Mutating a nanobody against a Synechococcus OmpA family protein

The target, an OmpA family protein from an unclassified Synechococcus, or possibly one domain of it, has this sequence: MPLFGSSGCCRSSSSKVRVYGILFAYDSDQIEAAAEPTLAEIAKLMRERTNLSILVVGHTDATGSFDYNLGLSRRRAEAVVNRLVQLGIEQRRLYPVGVGFSAPVASNTTEEGRAKNRRVELVDLAGGRIP

The binder, a nanobody of 121 residues, starts with this sequence: QLQLVESGGGLVQAGGSMRLSCAASGTIIRYFVGWHRQAPGKQRELVARILVYITMYDDSVKGRFTISRDNTKNTVYLQMNSLKVEDTAVYYCAAQELPPGGSRSGPPEYWGQGTQVTVSS

Co-folded model of the target and the binder:
Amino acid sequence: MPLFGSSGCCRSSSSKVRVYGILFAYDSDQIEAAAEPTLAEIAKLMRERTNLSILVVGHTDATGSFDYNLGLSRRRAEAVVNRLVQLGIEQRRLYPVGVGFSAPVASNTTEEGRAKNRRVELVDLAGGRIP
Amino acid sequence: QLQLVESGGGLVQAGGSMRLSCAASGTIIRYFVGWHRQAPGKQRELVARILVYITMYDDSVKGRFTISRDNTKNTVYLQMNSLKVEDTAVYYCAAQELPPGGSRSGPPEYWGQGTQVTVSS
Repeated sequence: MPLFGSSGCCRSSSSKVRVYGILFAYDSDQIEAAAEPTLAEIAKLMRERTNLSILVVGHTDATGSFDYNLGLSRRRAEAVVNRLVQLGIEQRRLYPVGVGFSAPVASNTTEEGRAKNRRVELVDLAGGRIP
Repeated sequence: QLQLVESGGGLVQAGGSMRLSCAASGTIIRYFVGWHRQAPGKQRELVARILVYITMYDDSVKGRFTISRDNTKNTVYLQMNSLKVEDTAVYYCAAQELPPGGSRSGPPEYWGQGTQVTVSS
């Protein structure tokens, strides 16, 4: 499982699964300016690798109801998809899904952990295939 | 058309363990694959789902059940530990493809035939 830095940058060095992370503010589905370089990097990679498809997984912290957070996480994933499409990526190569707070990466009992859970992860599906 | 075949069910004593397998006829990389169960007289309920590395569990089974997948065998497993009589049910493997570019999914499109799990006291 890759680790996210404080800037939300992806830390995957494995060829099996790649994960890129984009952080979101509390109760927000808006992409912050700090995320734009990461999105540009992903779009550039996808333009260079025309067979690359990306799973776009929205997450939340555990504040509030699961149903509300299922919706919020879906909207976060869709925001990232929309931004990548604006950057020239074909929508058919992007697979959005929201999972609410069902897959946390940090504790939901501290604000530091909750901030890490408020995220969208972009998963490179090419690394999920095992030769 | 994806086919799913469950195996591993049977009779087990309370407190025991059992592992279910779900073999798929093709790649499952872009699918939510999961286990649902239906006890007599009850509605079918989701037990656990997996998408790549993301796992989700019903609260009633957290800490006792573990879902995993082997993409090279197109197989999903459900390891069930600390089994209780109330876990008795027919367990169904189900798969739902993620549509490209879309964010909403309906119910699973593909279902296995089911395998009986019976937990005796």

The site spans target strands bearing L55, V57, Y95, V97 and V123, with V99, S102 and L125 in loops and Q91 and R92 in a helix. All three binder CDR loops reach it. Numbering runs sequentially along each chain and follows no antibody scheme. Every structure and outcome here comes from computation rather than measurement. Each round mutates the working design, the best binder so far.

Round 1 makes I54→L + L98→R + P100→R. In CDR2, I54 rests on target V57; in CDR3, L98 meets target V97 and P100 meets target R92 and Y95. The predicted outcome is a large loss of binding. No reliable complex emerges, but two new positive charges may suit this largely hydrophobic patch poorly.

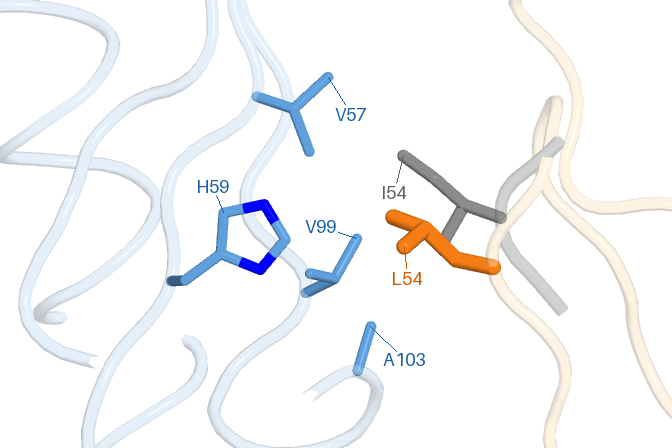
I54→L is shown with the old side chain gray, the new one orange, and target V57, H59, V99 and A103 blue. Each close-up shows one of several predicted models, with close polar atoms joined by dashes; the text follows the consensus of the predictions, so the two can differ.

Round 2 tries I29→L + F32→Y + L98→Y + G101→R. I29 in CDR1 touches target L125 and G128, F32 and L98 share target V97, and the G101 backbone hydrogen-bonds to target Q91 and L94. The set seems to hurt predicted binding badly. The binder cannot be placed with confidence, so contacts offer no explanation.

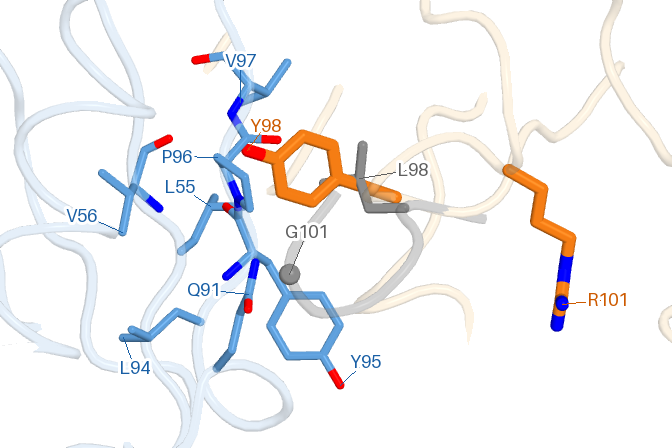
L98→Y + G101→R is laid onto the earlier pose, near target Q91, L94, Y95 and V97.

Round 3 introduces V52→M + Y53→R + G101→F. V52 grazes target L55, V123 and L125, Y53 lies against target V19 and V123 and hydrogen-bonds to target E121, and G101 holds target Q91 and L94. Predicted affinity decreases. The pose is uncertain, and no single mutation can be blamed.

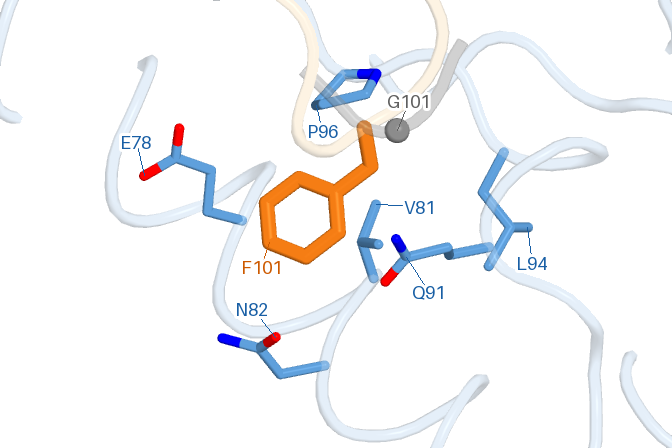
G101→F is shown with target E78, V81, Q91, L94 and P96.

Round 4 examines M56→I + G101→A. M56 in CDR2 covers target V99 and S102, while G101 offers only backbone to target Q91 and L94. Modelled binding is greatly enhanced, and this becomes the working design. I56 keeps the same partners. A101 retains the backbone bond to target L94 and trades the bonds to target Q91 for packing against target Q91, L94 and P96, although CDR1 loses some contacts. The added methyl probably fills a small space, and isoleucine is less flexible than methionine, but their contributions cannot be separated.

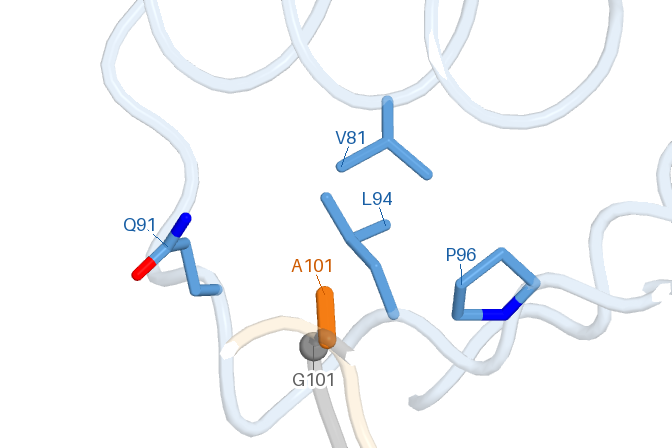
G101→A is shown with target V81, Q91, L94 and P96.

Round 5 makes T27→P + V52→M + T55→V + I56→N. T27 has no lasting contact, V52 now touches target V17, T55 brushes target S102 and A103, and I56 covers target V99 and S102. The computed outcome is a loss of binding. P27 remains free, M52 and V55 make only glancing contacts, and N56 gives up target V99 and just reaches target S102. Replacing a hydrophobic contact with a polar amide is a plausible cause.

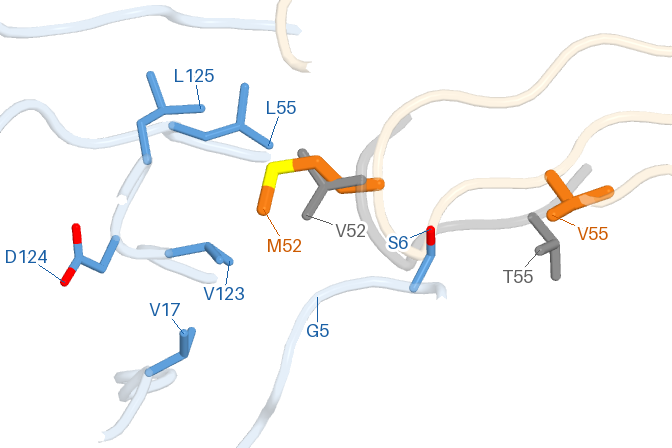
V52→M + T55→V is shown with target V17, L55, V123 and L125.

Round 6 tries F32→L + Y53→I + L98→P + G102→Y. F32 now sits on target V99, Y53 on target V19, E121 and V123, and L98 on target V97, while G102 skims target Q91. In the prediction, these seem to hurt binding severely. No dependable pose remains; proline might distort CDR3, though any of the four could contribute.

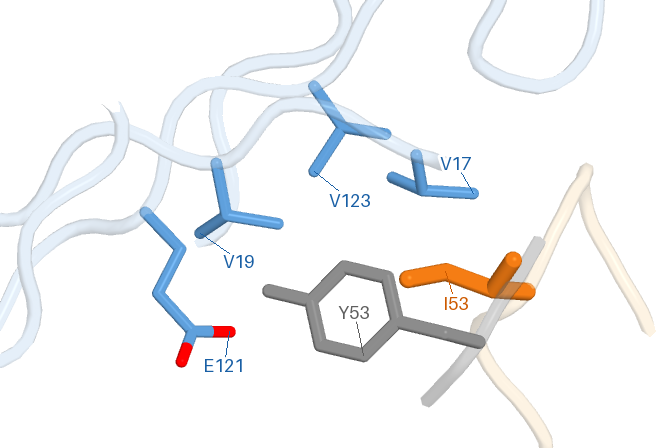
Y53→I is shown with target V17, V19, E121 and V123.

Round 7 introduces T27→Q + F32→V + P99→I. T27 has no steady partner, F32 touches target V99, and P99 grazes target Y95 and P96. Predicted affinity is roughly maintained, and the working design stays. Q27 and V32 make no lasting contact, and I99 grazes the same pair. R30 gains a hydrogen bond to target Y95, while R30, L98 and A101 lose some packing. The ring at binder position 32 appears dispensable here.

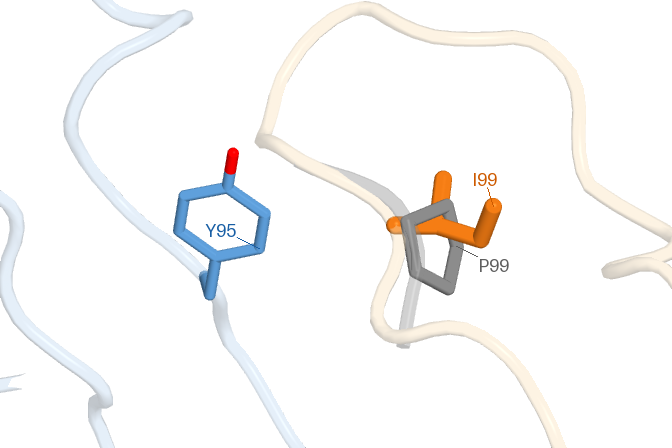
P99→I is shown beside target Y95.

Round 8 examines Y53→N + A101→Y. Y53 contacts target V19, E121 and V123, and A101 nestles against target Q91, L94 and P96. Expected binding is sharply diminished, with no trustworthy pose. Tyrosine may be too bulky for the space alanine occupies, although N53 could share the blame.

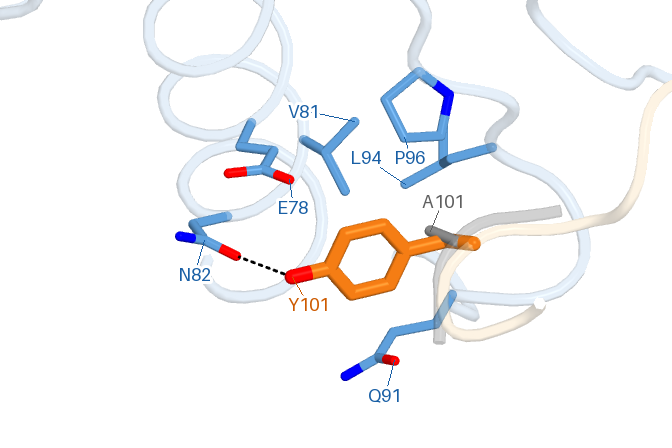
A101→Y is shown with target E78, V81, Q91, L94 and P96.

Round 9 makes F32→W + Y53→T + L98→I + P99→L. F32 meets target V99, Y53 target V19, E121 and V123, and L98 target V97; P99 brushes target Y95 and P96. The predicted outcome is a gain in binding, and all four are carried forward. W32 and L99 keep their predecessors' partners, I98 spans target Y95 and V97, and L51 also reaches target V97. T53 only skims target V123, and V52 and A101 lose packing on target V17 and L94, respectively. Fuller coverage around target V97 may explain the gain, and the hydrogen bond to target E121 is apparently not essential.

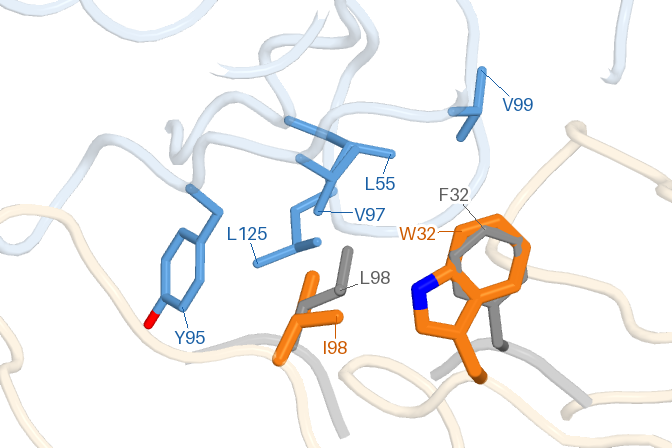
L98→I + F32→W is shown with target Y95, V97 and V99.

Round 10 tries I54→V + T55→L + P108→S. I54 rests on target V57, T55 grazes target A103, and P108 has no steady partner. The trio seems to help predicted binding and joins the working design. V54 keeps target V57, binder L55 brushes target S102 and A103, and S108 stays free. Such small contact changes do not explain the gain.

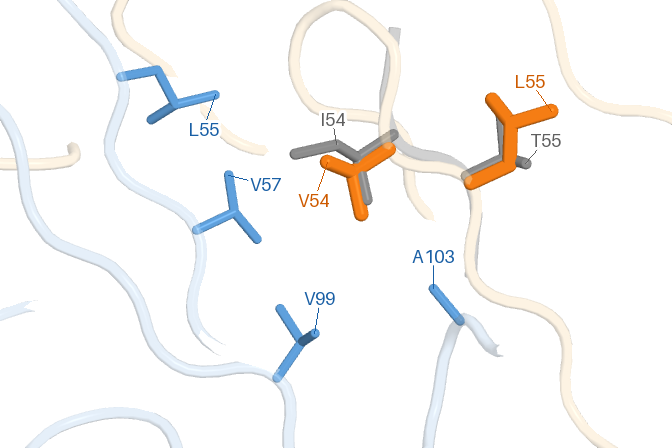
I54→V + T55→L is shown with target L55, V57, V99 and A103.

Round 11 introduces I29→M + R30→W + A101→L. I29 lies on target L125 and A126, R30 on target Y95 and L125, and A101 on target Q91 and P96. Computed affinity decreases. W30 keeps its partners, and L101 keeps its own, including the backbone bond to target L94, while adding target E78 and V81. M29 loses contact. That loss, or crowding by leucine, may outweigh the extra reach.

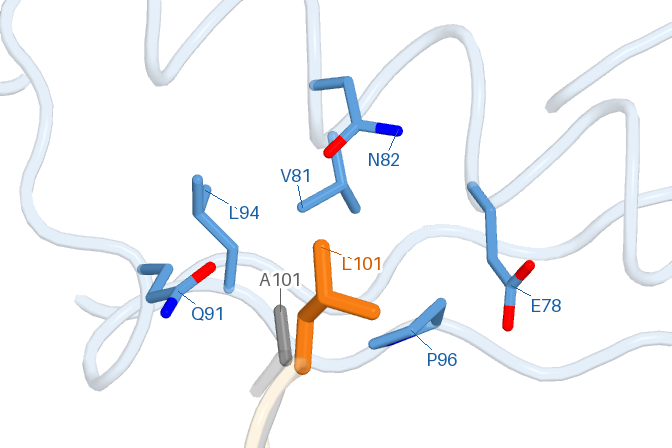
A101→L is shown with target E78, V81, Q91, L94 and P96.

Round 12 examines R30→Y + T53→I + I98→R + P100→F. R30, I98 and P100 all touch target Y95, and T53 now touches target V17. Modelled binding is greatly diminished, and the binder adopts a different pose. Y30 hydrogen-bonds to target H59 and E121, I53 meets target V97, R98 forms a salt bridge with target D124, and F100 lies near target Y20 and L122. These attractive-looking contacts probably reflect disruption of the earlier fit around target Y95.

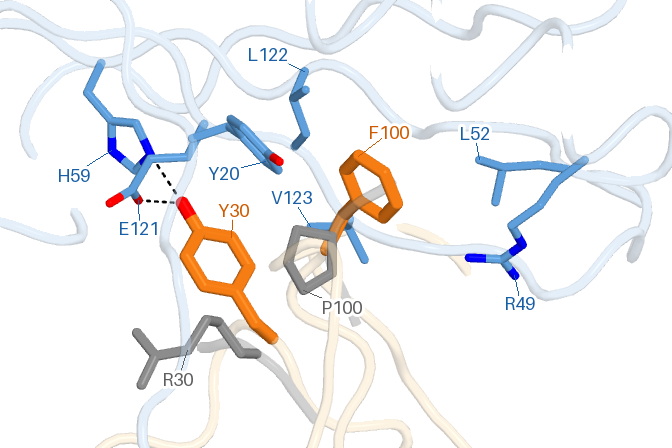
P100→F + R30→Y is shown with the old binder laid onto the new pose, near target Y20, H59, E121 and L122.

Round 13 makes R30→W + L51→Y + I98→M + A101→V. R30 contacts target Y95 and L125, L51 target L55 and V97, I98 target Y95 and V97, and A101 target Q91 and P96. The expected outcome is a large loss of binding. No pose is convincing, so crowding at binder positions 51 and 101 is only a guess.

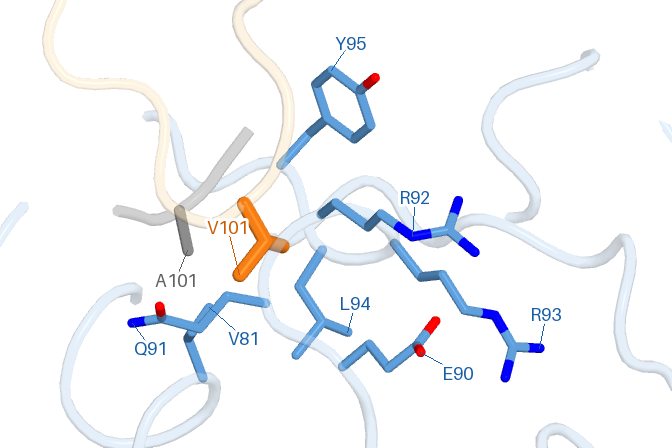
A101→V is laid onto the earlier pose, near target V81, Q91 and L94.

Round 14 tries I56→M + I98→L + A101→G, restoring three starting residues. I56 covers target V99 and S102, I98 target Y95 and V97, and A101 target Q91 and P96. The reversal seems to hurt predicted binding greatly. M56 keeps its partners, L98 exchanges target V97 for target L55 and L125, and G101 retains only the backbone bond to target L94. As in round 4, the alanine methyl may matter, but again it does not change alone.

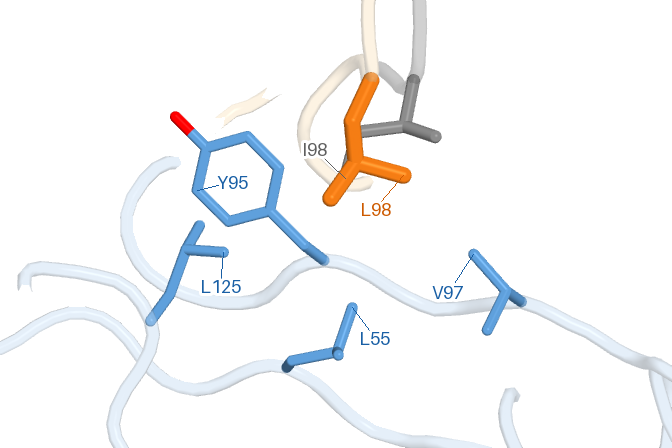
I98→L is shown with target L55, Y95, V97 and L125.

Round 15 introduces I29→M + R30→Y + P100→M. I29 touches target L125 and A126, R30 target Y95 and L125, and P100 target R92 and Y95. Predicted affinity falls. Y30 and M100 preserve those contacts and A101 regains packing on target L94, but M29 disengages, as in round 11. Losing that contact, or proline's rigidity, could account for the drop.

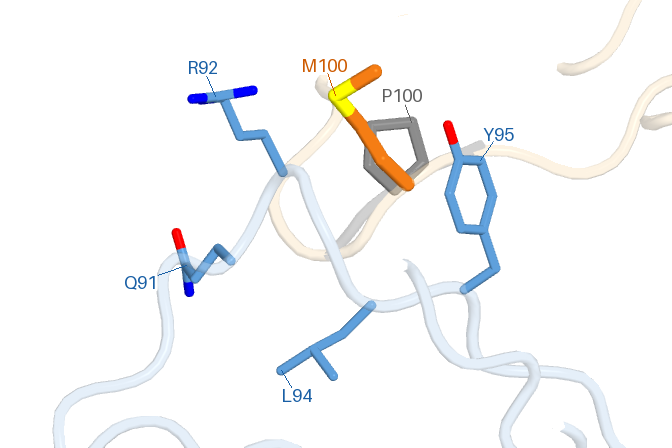
P100→M is shown with target Q91, R92, L94 and Y95.

Round 16 examines R30→G + L51→I. R30 lies along target Y95 and L125, and L51 bridges target L55 and V97. Computed binding is essentially unaffected, and the working design stays. G30 only grazes target L125, I51 keeps target L55, and V52 gains target V123. The arginine side chain seems to add little, unless the other changes compensate.

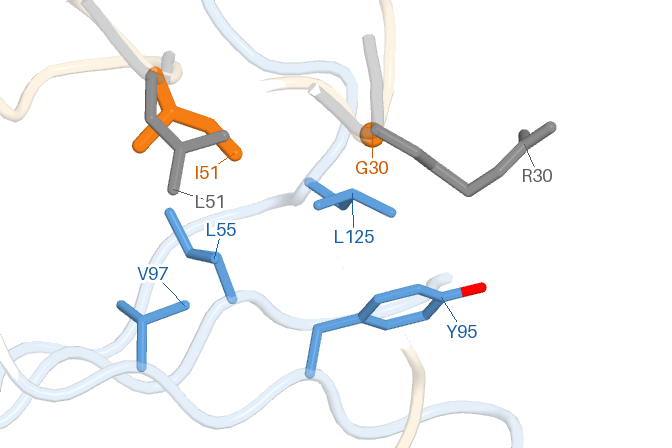
L51→I + R30→G is shown with target L55, Y95, V97 and L125.

Round 17 makes I29→L + L51→F + I56→F + A101→V. I29 meets target L125 and A126, L51 target L55 and V97, I56 target V99 and S102, and A101 target Q91 and P96. The predicted outcome is a large loss of binding, with no reliable placement. Like round 13, this pairs an aromatic residue at binder position 51 with V101, suggesting that at least one fits poorly.

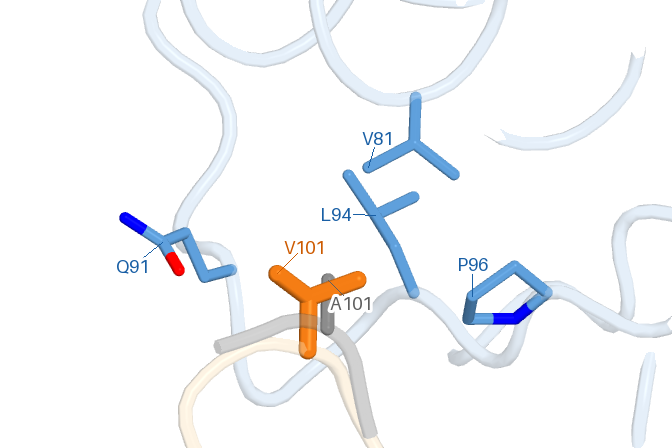
A101→V is shown with target V81, Q91, L94 and P96.

The best design overall is the one from round 10: QLQLVESGGGLVQAGGSMRLSCAASGTIIRYWVGWHRQAPGKQRELVARILVTVLIYDDSVKGRFTISRDNTKNTVYLQMNSLKVEDTAVYYCAAQEILPAGSRSGPSEYWGQGTQVTVSS

It carries F32→W + Y53→T + I54→V + T55→L + M56→I + L98→I + P99→L + G101→A + P108→S. Its interface is confidently modelled, and it is predicted to bind far better than the start.

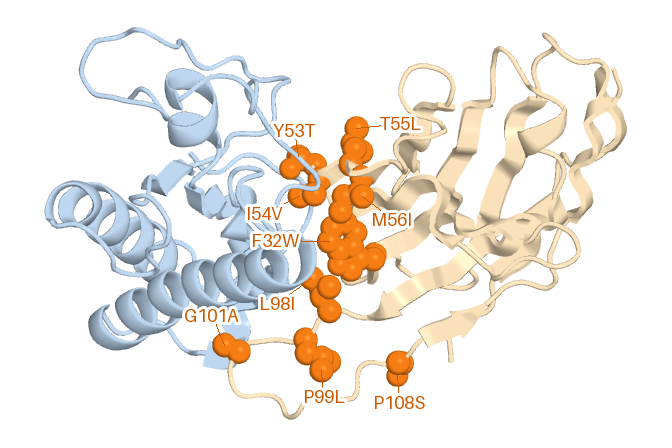
The final complex is shown with the target pale blue, the binder pale orange, and side chains that differ from the start as orange spheres.

Against this target, the predictions favor mostly compact hydrophobic side chains, with the caution that no mutation is tested alone. In CDR3 they favor I98 on target Y95 and V97, P100 on target R92 and Y95, and a small A101 against target Q91 and P96, its backbone bonded to target L94. In CDR2 they favor leucine or isoleucine at 51 on target L55, V54 on target V57, and I56 on target V99 and S102. In CDR1 they favor I29 on target L125 and A126, whereas binder positions 30 and 32 tolerate smaller residues. The binder changes to avoid, seen only in designs with weaker predicted binding, include methionine at 29, aromatic rings at 51, asparagine or phenylalanine at 56, arginine at 98, replacement of P100, and side chains larger than alanine at 101.